The target was the exodeoxyribonuclease VII small subunit from Gammaproteobacteria.

Target sequence: MSRDTYEANIAFIEQTVKRLERNEVSIDELETLAREFADARKFCADRLTRIESVVQATLGAEEDQSGERT

Starting antibody Fv, numbered sequentially along each chain: VH: QVQLVQSGAEVKKPGSSVKVSCKASGGQGNSADISWVRQAPGQGLEYLGWIDMYDGETKYNEKFKGRVTITADKSTSTAYMELSSLRSEDTAVYYCARDYDTGLSFTPMGYWGQGTMVTVSS VL: DVVMTQSPLSLPVTLGQPASISCRSSQSVLNLLGNDNLYWFQQRPGQSPRRLIYKASNRDSGVPDRFSGSGSGTDFTLKISRVEAEDVGVYYCMQNIQSSYTFGQGTKLEIK

Computed backbone of the complex, before any changes:
């Protein structure tokens, strides 16, 4: 299943922790699940970094305009 | 603060069905389960089943398999439990309960509804 | 199915004295992350159940520190160091290994 949104990746992370806590993961699944988990975490971290960059650029542009105001 | 509010008390005839609602508000996270538990007068707690509010996956106590149906409406954060072919021994208070969910810790039944009395009598 | 057995089923206690409730599971409730899937609930007369202890030994927020949970694997204990009048009610243990939930029979705590 493709996880192409922040919310879908967070849900996958949360559900994976839940499955592990409840012994719902076989040893045969574990390597694949661990890789998918790492991918989902990275997706979320990258998305937050991009949002922070956009917010900083927007605020910086507004601050430049604000710095010129009277 | 999570709050669970259940639908009101019901009186039913044997052979009919009942559907109890449980609305969750104030929660966080996408993967919390809503579980259903009942308690007959003077008796202990009995698990019925749960639903994952994110993907709609359900699991049922085998004792009730075939009579219990649990559904959800994600847009209203509401879960429903329907019990069919009612008998007098189904007279009980029906509770919903929600996982305690902090994003990385999911522990069962951290929050409880107020209970819904269902009375089955002829 | 995992069967949960509580002992005693009736527990009369003098105010201010300790109380101890045993819960035994028919199978280990230890999960892959090394935690025991064992939970304790209190039900005061006329009220909904309230969770007291999660993962065998952790108190939920707002639970007085006179309550403690211990044990591992198949044998668990809930202790109240000094029973107060507000502690009257029924106490249940519960397990959820394999997402299959079962409750103990309940222990009714009364002040004698």
């Amino acid at each position: 299943m493709s996880r192409d949104t922040y919310e879908a990746n967070i849900a996958f992370i949360e559900q994976t922790v839940k499955r592990l806590e409840r012994n719902e993961v076989s040893i045969d699944e574990l390597e694949t699940l661990a890789r998918e988990f790492a991918d989902a975490r990275k997706f979320c971290a990258d998305r937050l970094t991009r949002i922070e960059s956009v917010v900083q650029a927007t605020l910086g542009a507004e601050e430049d305009q604000s710095g010129e105001r009277t | 603060q999570v709050q669970l509010v259940q639908s009101g008390a019901e009186v039913k005839k044997p052979g009919s069905s009942v559907k109890v609602s449980c609305k969750a508000s104030g929660g966080q996270g996408n993967s919390a389960d809503i579980s259903w538990v009942r308690q007959a007068p003077g008796q202990g707690l009995e698990y019925l089943g749960w639903i994952d509010m994110y993907d709609g996956e359900t699991k049922y106590n085998e004792k009730f398999k075939g009579r219990v149906t649990i559904t959800a409406d994600k847009s209203t954060s509401t879960a429903y439990m329907e019990l069919s072919s009612l008998r007098s021994e189904d007279t009980a208070v029906y509770y919903c309960a929600r996982d305690y969910d902090t994003g990385l810790s999911f522990t069962p039944m951290g929050y409880w509804g107020q209970g819904t009395m269902v009375t089955v009598s002829s | 199915d995992v069967v949960m057995t509580q002992s005693p089923l009736s527990l009369p206690v003098t105010l201010g004295q300790p109380a101890s409730i045993s819960c035994r599971s028919s199978q280990s409730v230890l999960n892959l992350l090394g935690n025991d899937n064992l939970y304790w609930f209190q039900q005061r007369p006329g009220q909904s159940p309230r969770r007291l202890i999660y993962k065998a030994s952790n108190r939920d927020s707002g639970v007085p520190d006179r309550f403690s949970g211990s044990g591992s694997g198949t044998d668990f204990t809930l202790k109240i160091s000094r029973v107060e009048a507000e502690d009257v009610g029924v106490y249940y243990c519960m397990q959820n290994i394999q997402s299959s939930y079962t409750f103990g029979q309940g222990t009714k705590l009364e002040i004698k």

All structures and binding effects described here were predicted by computation, and none was measured.

The first candidate combined heavy D55N in CDR-H2 with light N37W in CDR-L1. The starting design could not be placed reliably on the target, so neither original residue had assignable contacts. The pair underperformed in silico and was dropped. Its binding mode was also unresolved, leaving no structural explanation.

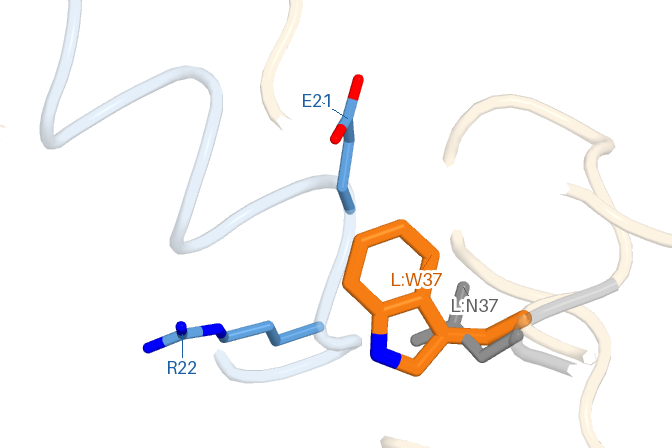
Light N37W is shown near target Glu21 and Arg22, with the old side chain in gray, the new one in orange and target residues in blue. In every panel, a dashed line is a polar contact in that particular model; only those that persist from model to model count as bonds in the text.

Heavy N30V replaced Asn30 in CDR-H1, whose contacts were likewise undefined. The predicted effect was strongly positive, and this candidate became the working design. The complex now had a defined geometry, with heavy Val30 against target Glu7, Ile10 and Ala11 and its backbone hydrogen-bonded to target Glu14. A compact nonpolar side chain probably suited this patch of helix better than a polar amide.

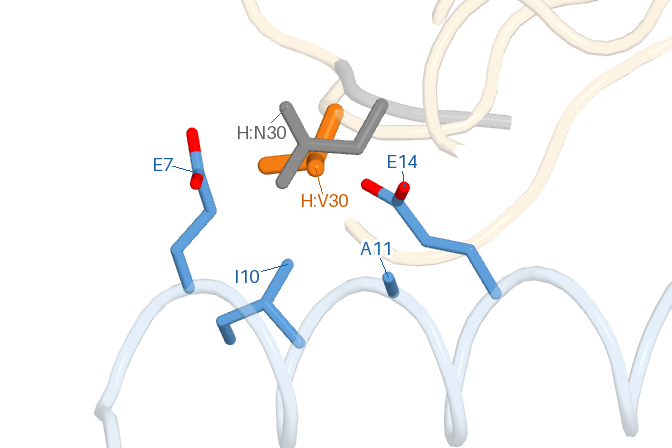
Heavy N30V is shown with target Glu7, Ile10, Ala11 and Glu14.

Heavy V30I enlarged the valine that lay against target Glu7, Ile10 and Ala11. The substitution was predicted to be tolerated without benefit, so valine stayed. Isoleucine kept the backbone hydrogen bond and the packing, except at target Ala11, suggesting that either branched hydrophobic residue could serve here.

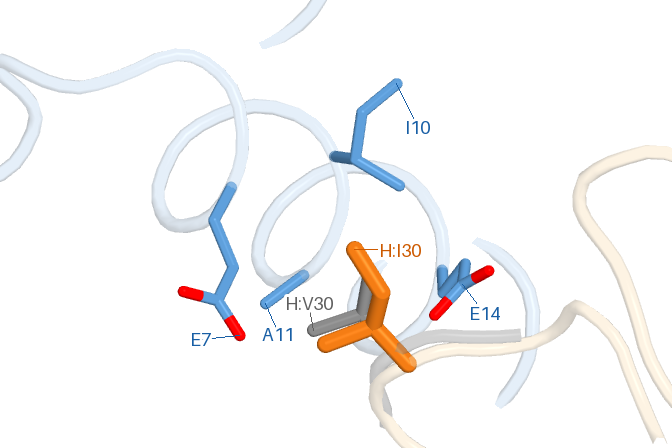
Heavy V30I is shown beside target Glu7, Ile10, Ala11 and Glu14.

Heavy D33E and D101V were introduced together. Heavy Asp33 in CDR-H1 had formed salt bridges with target Lys18 and Arg22, whereas heavy Asp101 in CDR-H3 had no consistent partner. The pair was predicted to stabilize the complex, and both substitutions joined N30V in the working design. Heavy Glu33 paired with target Arg22 alone, and heavy Val101 rested against target Glu14 and Lys18.

The surrounding contacts also shifted. Heavy Asp99 replaced heavy Asp52 in a salt bridge with target Lys18, heavy Trp50 met target Arg22, heavy Phe106 exchanged target Glu14 for Glu21, and heavy Ser31 lost its hydrogen bond to target Gln15. Added packing and rearranged charge pairs may both have helped, but neither substitution could be credited separately.

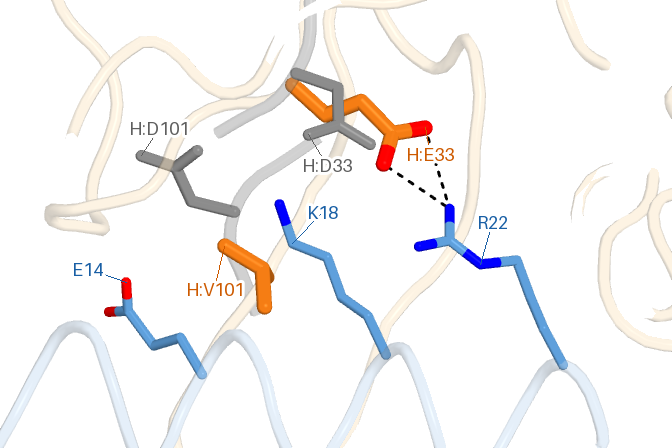
Heavy D33E and D101V are shown with target Glu14, Lys18 and Arg22.

Light L30I altered a CDR-L1 leucine whose backbone was hydrogen-bonded to target Asn23. Predicted binding was essentially unchanged, and leucine was retained. Isoleucine made the same bond, as expected for an interaction carried by the main chain.

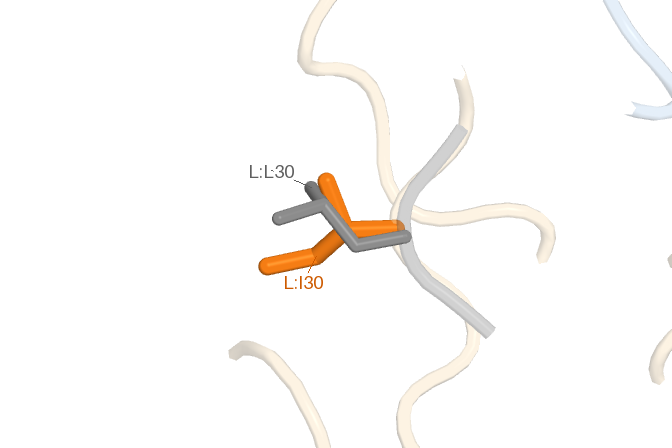
Light L30I is shown with no target residue close enough to be drawn.

In CDR-L3, light Q98G removed a glutamine that shared a main-chain hydrogen bond with target Arg22 and also bonded to the backbone of target Asn23. The predicted effect was neutral, and the substitution was not adopted. Glycine preserved only the bond to target Arg22, while light Asn35 gained one to target Glu21. The glutamine side chain therefore appeared dispensable.

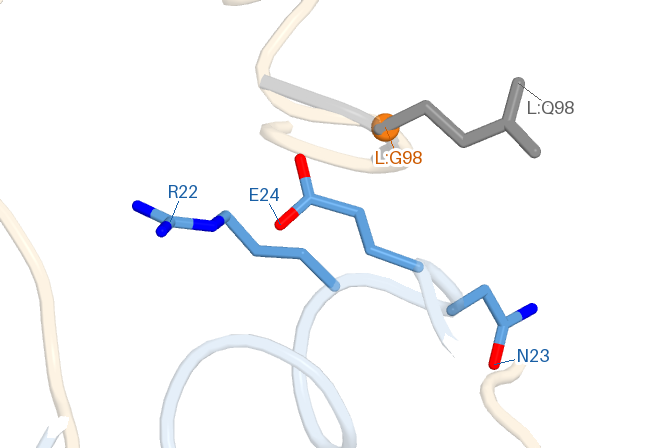
Light Q98G is shown with target Arg22, Asn23 and Glu24.

The next candidate carried heavy S31P and Y54H. Heavy Ser31 had hydrogen-bonded to target Glu14 and Lys18 through its backbone and to Glu14 through its hydroxyl, while heavy Tyr54 lay against target Glu7 and Ala11. The combination was predicted to be severely damaging and was discarded. No reliable binding geometry remained. Proline lacks both a hydroxyl and a backbone amide hydrogen and may have distorted the loop, while histidine offers less packing surface than tyrosine. Either substitution could have been responsible.

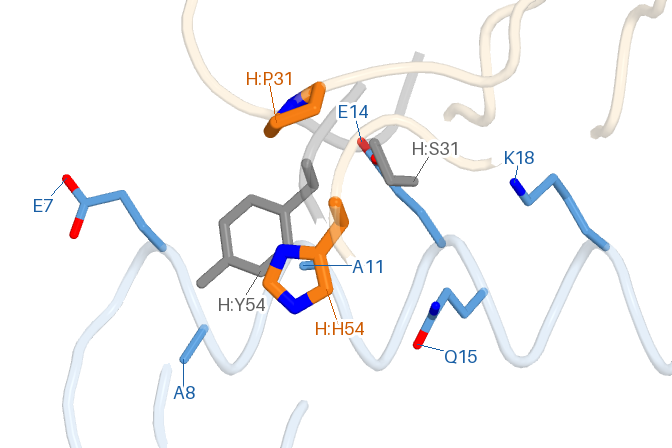
Heavy S31P and Y54H are shown with target Glu7, Ala8, Ala11, Glu14, Gln15 and Lys18.

Heavy F106S replaced the CDR-H3 aromatic ring that contacted target Lys18, Glu21 and Arg22. This was predicted to destabilize the complex, so phenylalanine was kept. Serine only grazed target Lys18 and Glu21, and heavy Trp50 and Val101 lost their packing, although heavy Leu104 reached target Ile13. The ring probably covered the aliphatic portions of the charged target side chains and supported neighboring contacts.

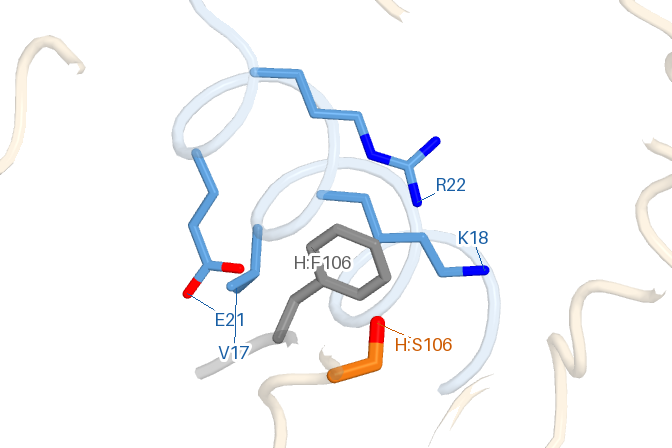
Heavy F106S is shown with target Val17, Lys18, Glu21 and Arg22.

Light L33F and I97L changed a leucine touching target Leu20 and Glu21 and an isoleucine touching target Asn23. Together they were predicted to be tolerated, with no gain to carry forward. Light Phe33 contacted only target Leu20, whereas light Leu97 reached target Arg22 as well as Asn23. Both sites may accept varied hydrophobic shapes, although opposing effects could have canceled.

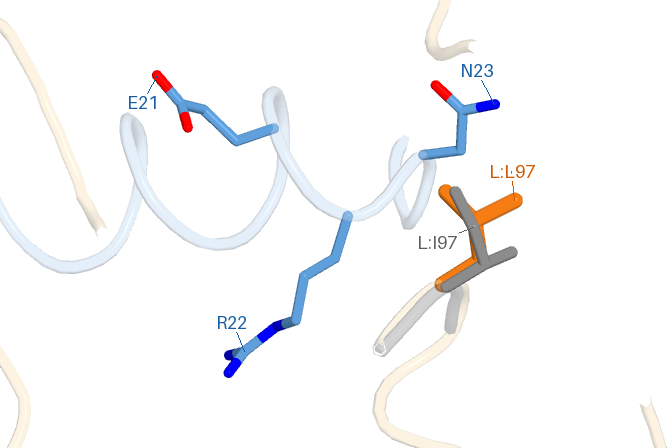
Light I97L is shown with target Glu21, Arg22 and Asn23.

Light Q98Y put an aromatic residue in place of the glutamine bonded to the backbone of target Arg22 and Asn23. The candidate matched the working design in silico and did not replace it. Tyrosine kept the main-chain bond to target Arg22 and both packed against and hydrogen-bonded to target Asn23. Light Asn31 and Ile97 gained packing against target Asn23 and Arg22, respectively, but light Leu30 lost its backbone bond. Together with the glycine result, this suggested that light position 98 contributed mainly through its backbone.

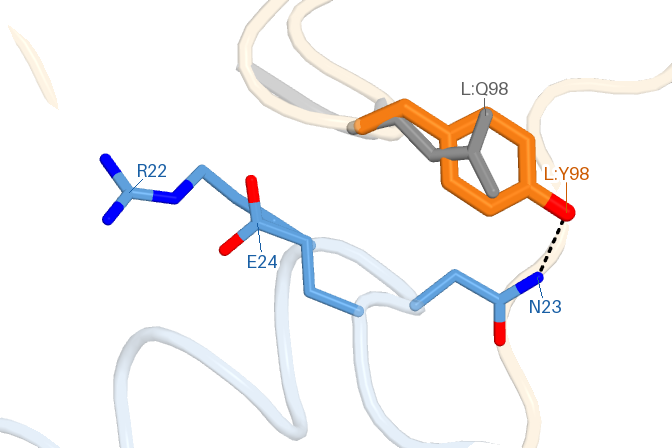
Light Q98Y is shown beside target Arg22, Asn23 and Glu24.

Heavy G29K added a long, positively charged side chain where glycine had only brushed target Glu14. The predicted effect was negative, and glycine remained. Lysine made similarly marginal contact and formed no salt bridge. The contacts did not explain the loss, though CDR-H1 may have needed the conformational freedom of glycine.

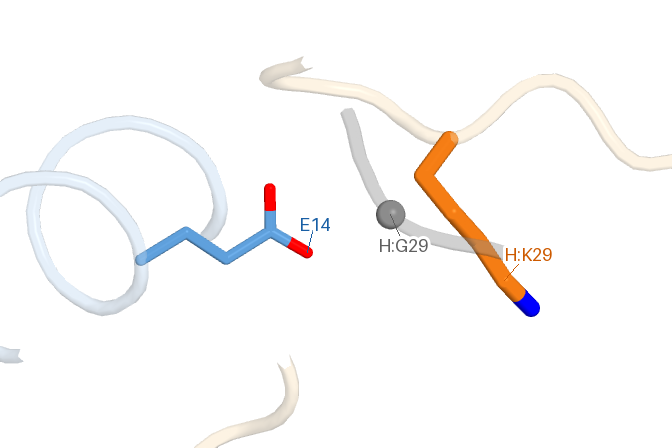
Heavy G29K is shown near target Glu14.

Light S99E and Y101D made CDR-L3 more acidic. Light Ser99 had hydrogen-bonded to target Arg22 and Glu24, and light Tyr101 to target Arg22. The candidate underperformed the working design in silico and was set aside. Light Asp101 formed a salt bridge with target Arg22, but light Glu99 had no persistent contact. Heavy Lys59 paired with target Glu24, heavy Val101 lost its packing, and heavy Phe106 shifted from target Glu21 toward Glu14 and Val17. The lost hydrogen bonds and disturbed packing may have outweighed the new salt bridges, although the substitutions were not tested separately.

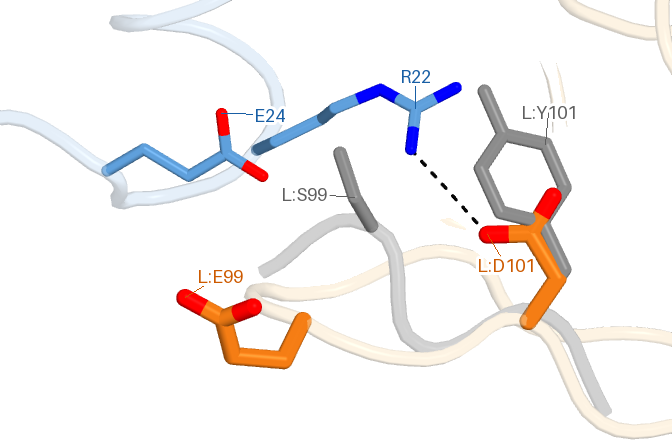
Light S99E and Y101D are shown with target Arg22 and Glu24.

Another candidate paired light N37E with N96Q. Light Asn37 had donated a hydrogen bond to the backbone of target Glu21, and light Asn96 had rested against target Arg22. The pair was predicted to be damaging and was not retained. Light Gln96 kept its packing and added a hydrogen bond to target Arg22, while light Glu37 lost the backbone bond and lay against target Glu21. Repulsion between these carboxylates was a plausible cause, though no candidate isolated it.

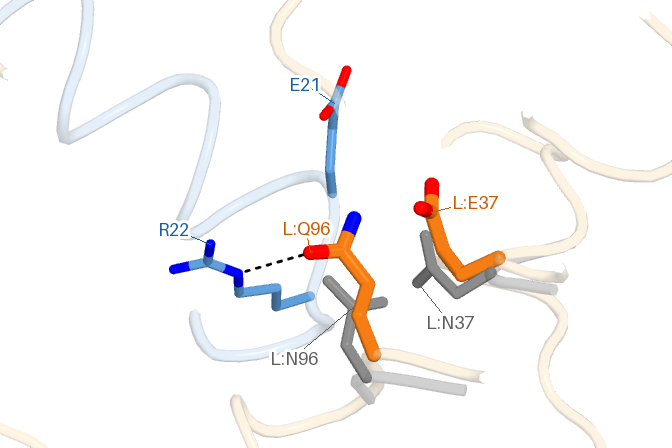
Light N37E and N96Q are shown with target Glu21 and Arg22.

Light N31Y replaced a CDR-L1 asparagine that touched target Glu21 and hydrogen-bonded to its backbone. The substitution was predicted to destabilize the complex and was rejected. Tyrosine spread across target Leu20, Glu21 and Asn23 without preserving that bond. Light Leu30 and Leu32 also lost their backbone bonds to target Asn23, and light Leu33 lost contact with target Leu20. The bulky ring probably displaced a closely fitted loop.

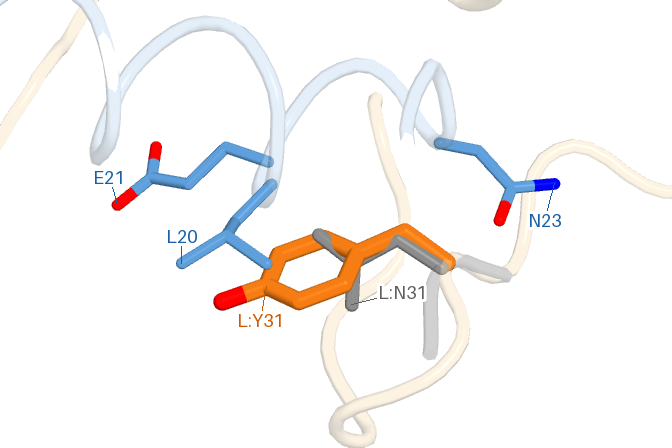
Light N31Y is shown with target Leu20, Glu21 and Asn23.

Heavy S105V was combined with light L33I. The serine had made only glancing contact with target Val17 and Glu21, while the leucine sat against target Leu20 and Glu21. The predicted effect was neutral, and neither substitution was kept. Heavy Val105 merely skimmed target Val17, and light Ile33 contacted target Glu21 alone. Heavy Leu104 gained packing against target Phe37 and light Asn35 bonded to target Glu21, so small gains and losses may have balanced.

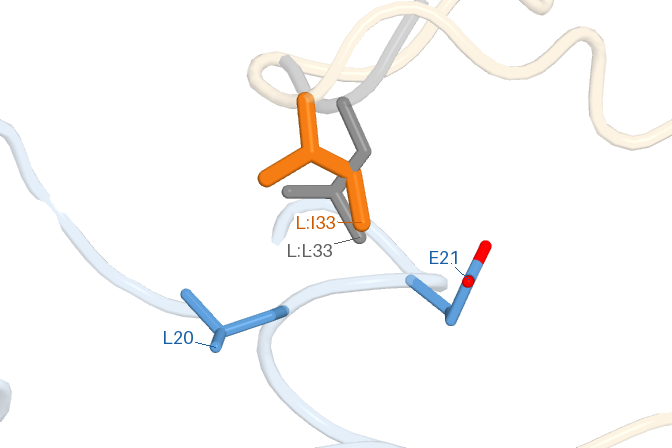
Light L33I is shown with target Leu20 and Glu21.

Heavy G103L added a side chain at a CDR-H3 glycine that loosely approached target Ile13, Glu14, Val17, Phe37 and Arg41. It was predicted to be tolerated but not advantageous, leaving the working design unchanged. Leucine settled against target Ile10 and Ile13. There was apparently room for it, but the contacts did not reveal why the added hydrophobic packing brought no benefit.

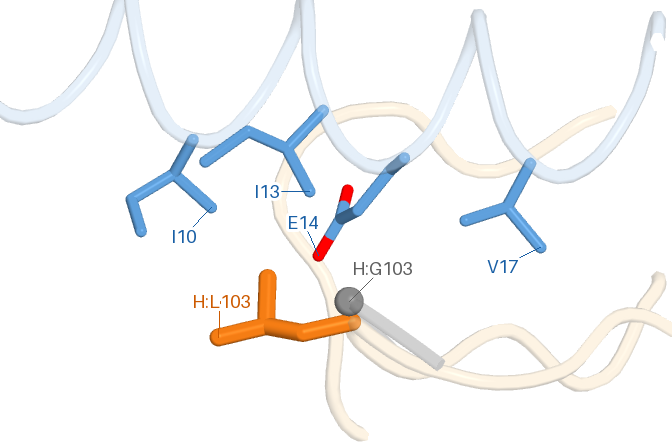
Heavy G103L is shown with target Ile10, Ile13, Glu14 and Val17.

The best design overall carried heavy N30V, D33E and D101V with an unchanged light chain. It far outperformed the starting design in silico, and its interface was predicted with moderate confidence.

Final sequence: VH: QVQLVQSGAEVKKPGSSVKVSCKASGGQGVSAEISWVRQAPGQGLEYLGWIDMYDGETKYNEKFKGRVTITADKSTSTAYMELSSLRSEDTAVYYCARDYVTGLSFTPMGYWGQGTMVTVSS VL: DVVMTQSPLSLPVTLGQPASISCRSSQSVLNLLGNDNLYWFQQRPGQSPRRLIYKASNRDSGVPDRFSGSGSGTDFTLKISRVEAEDVGVYYCMQNIQSSYTFGQGTKLEIK

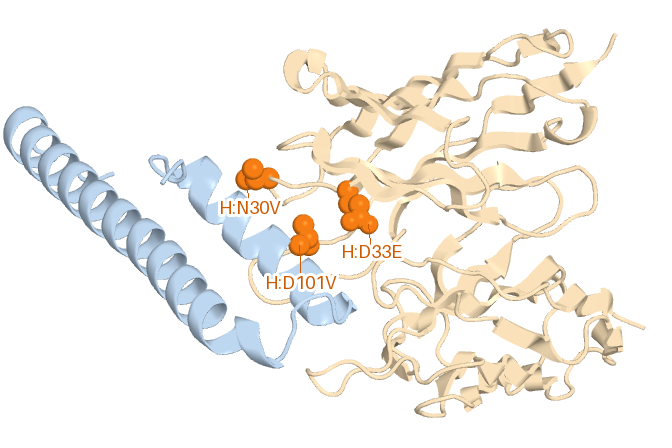
The whole final complex is shown with the target in pale blue, the binder in pale orange and the side chains that differ from the start as orange spheres.

Overall, the predictions favored a binder that covered the target helix from Glu7 to Arg22 with its heavy chain and held the helix end and following loop with its light chain. The preferred packing residues were valine or isoleucine at heavy position 30, near target Ile10, and phenylalanine at heavy position 106, across target Lys18, Glu21 and Arg22. Heavy Glu33 and Val101 were favored as a pair. In the modeled complex, heavy Glu33 and Asp99 complemented target Arg22 and Lys18, while heavy Lys74 and light Lys55 complemented target Glu7 and Glu21. Heavy Ser31 and Tyr54 supplied hydrogen bonding and aromatic packing along the helix.

On the light chain, the predictions favored keeping the small polar residues Asn31, Asn37 and Ser99, along with Tyr101, for hydrogen bonds to the target segment from Glu21 to Glu24. Light positions 30, 33, 97 and 98 and heavy positions 103 and 105 accepted the alternatives tried, without gain. The predictions argued against lysine at heavy position 29, serine at heavy position 106 and a bulky ring at light position 31. On the evidence of paired substitutions only, they also disfavored heavy Pro31 with His54, heavy Asn55 with light Trp37, and new acidic residues near target Glu21 and Glu24. Additional contacts were generally not predicted to help when they came at the expense of the existing hydrogen bonds around the helix end.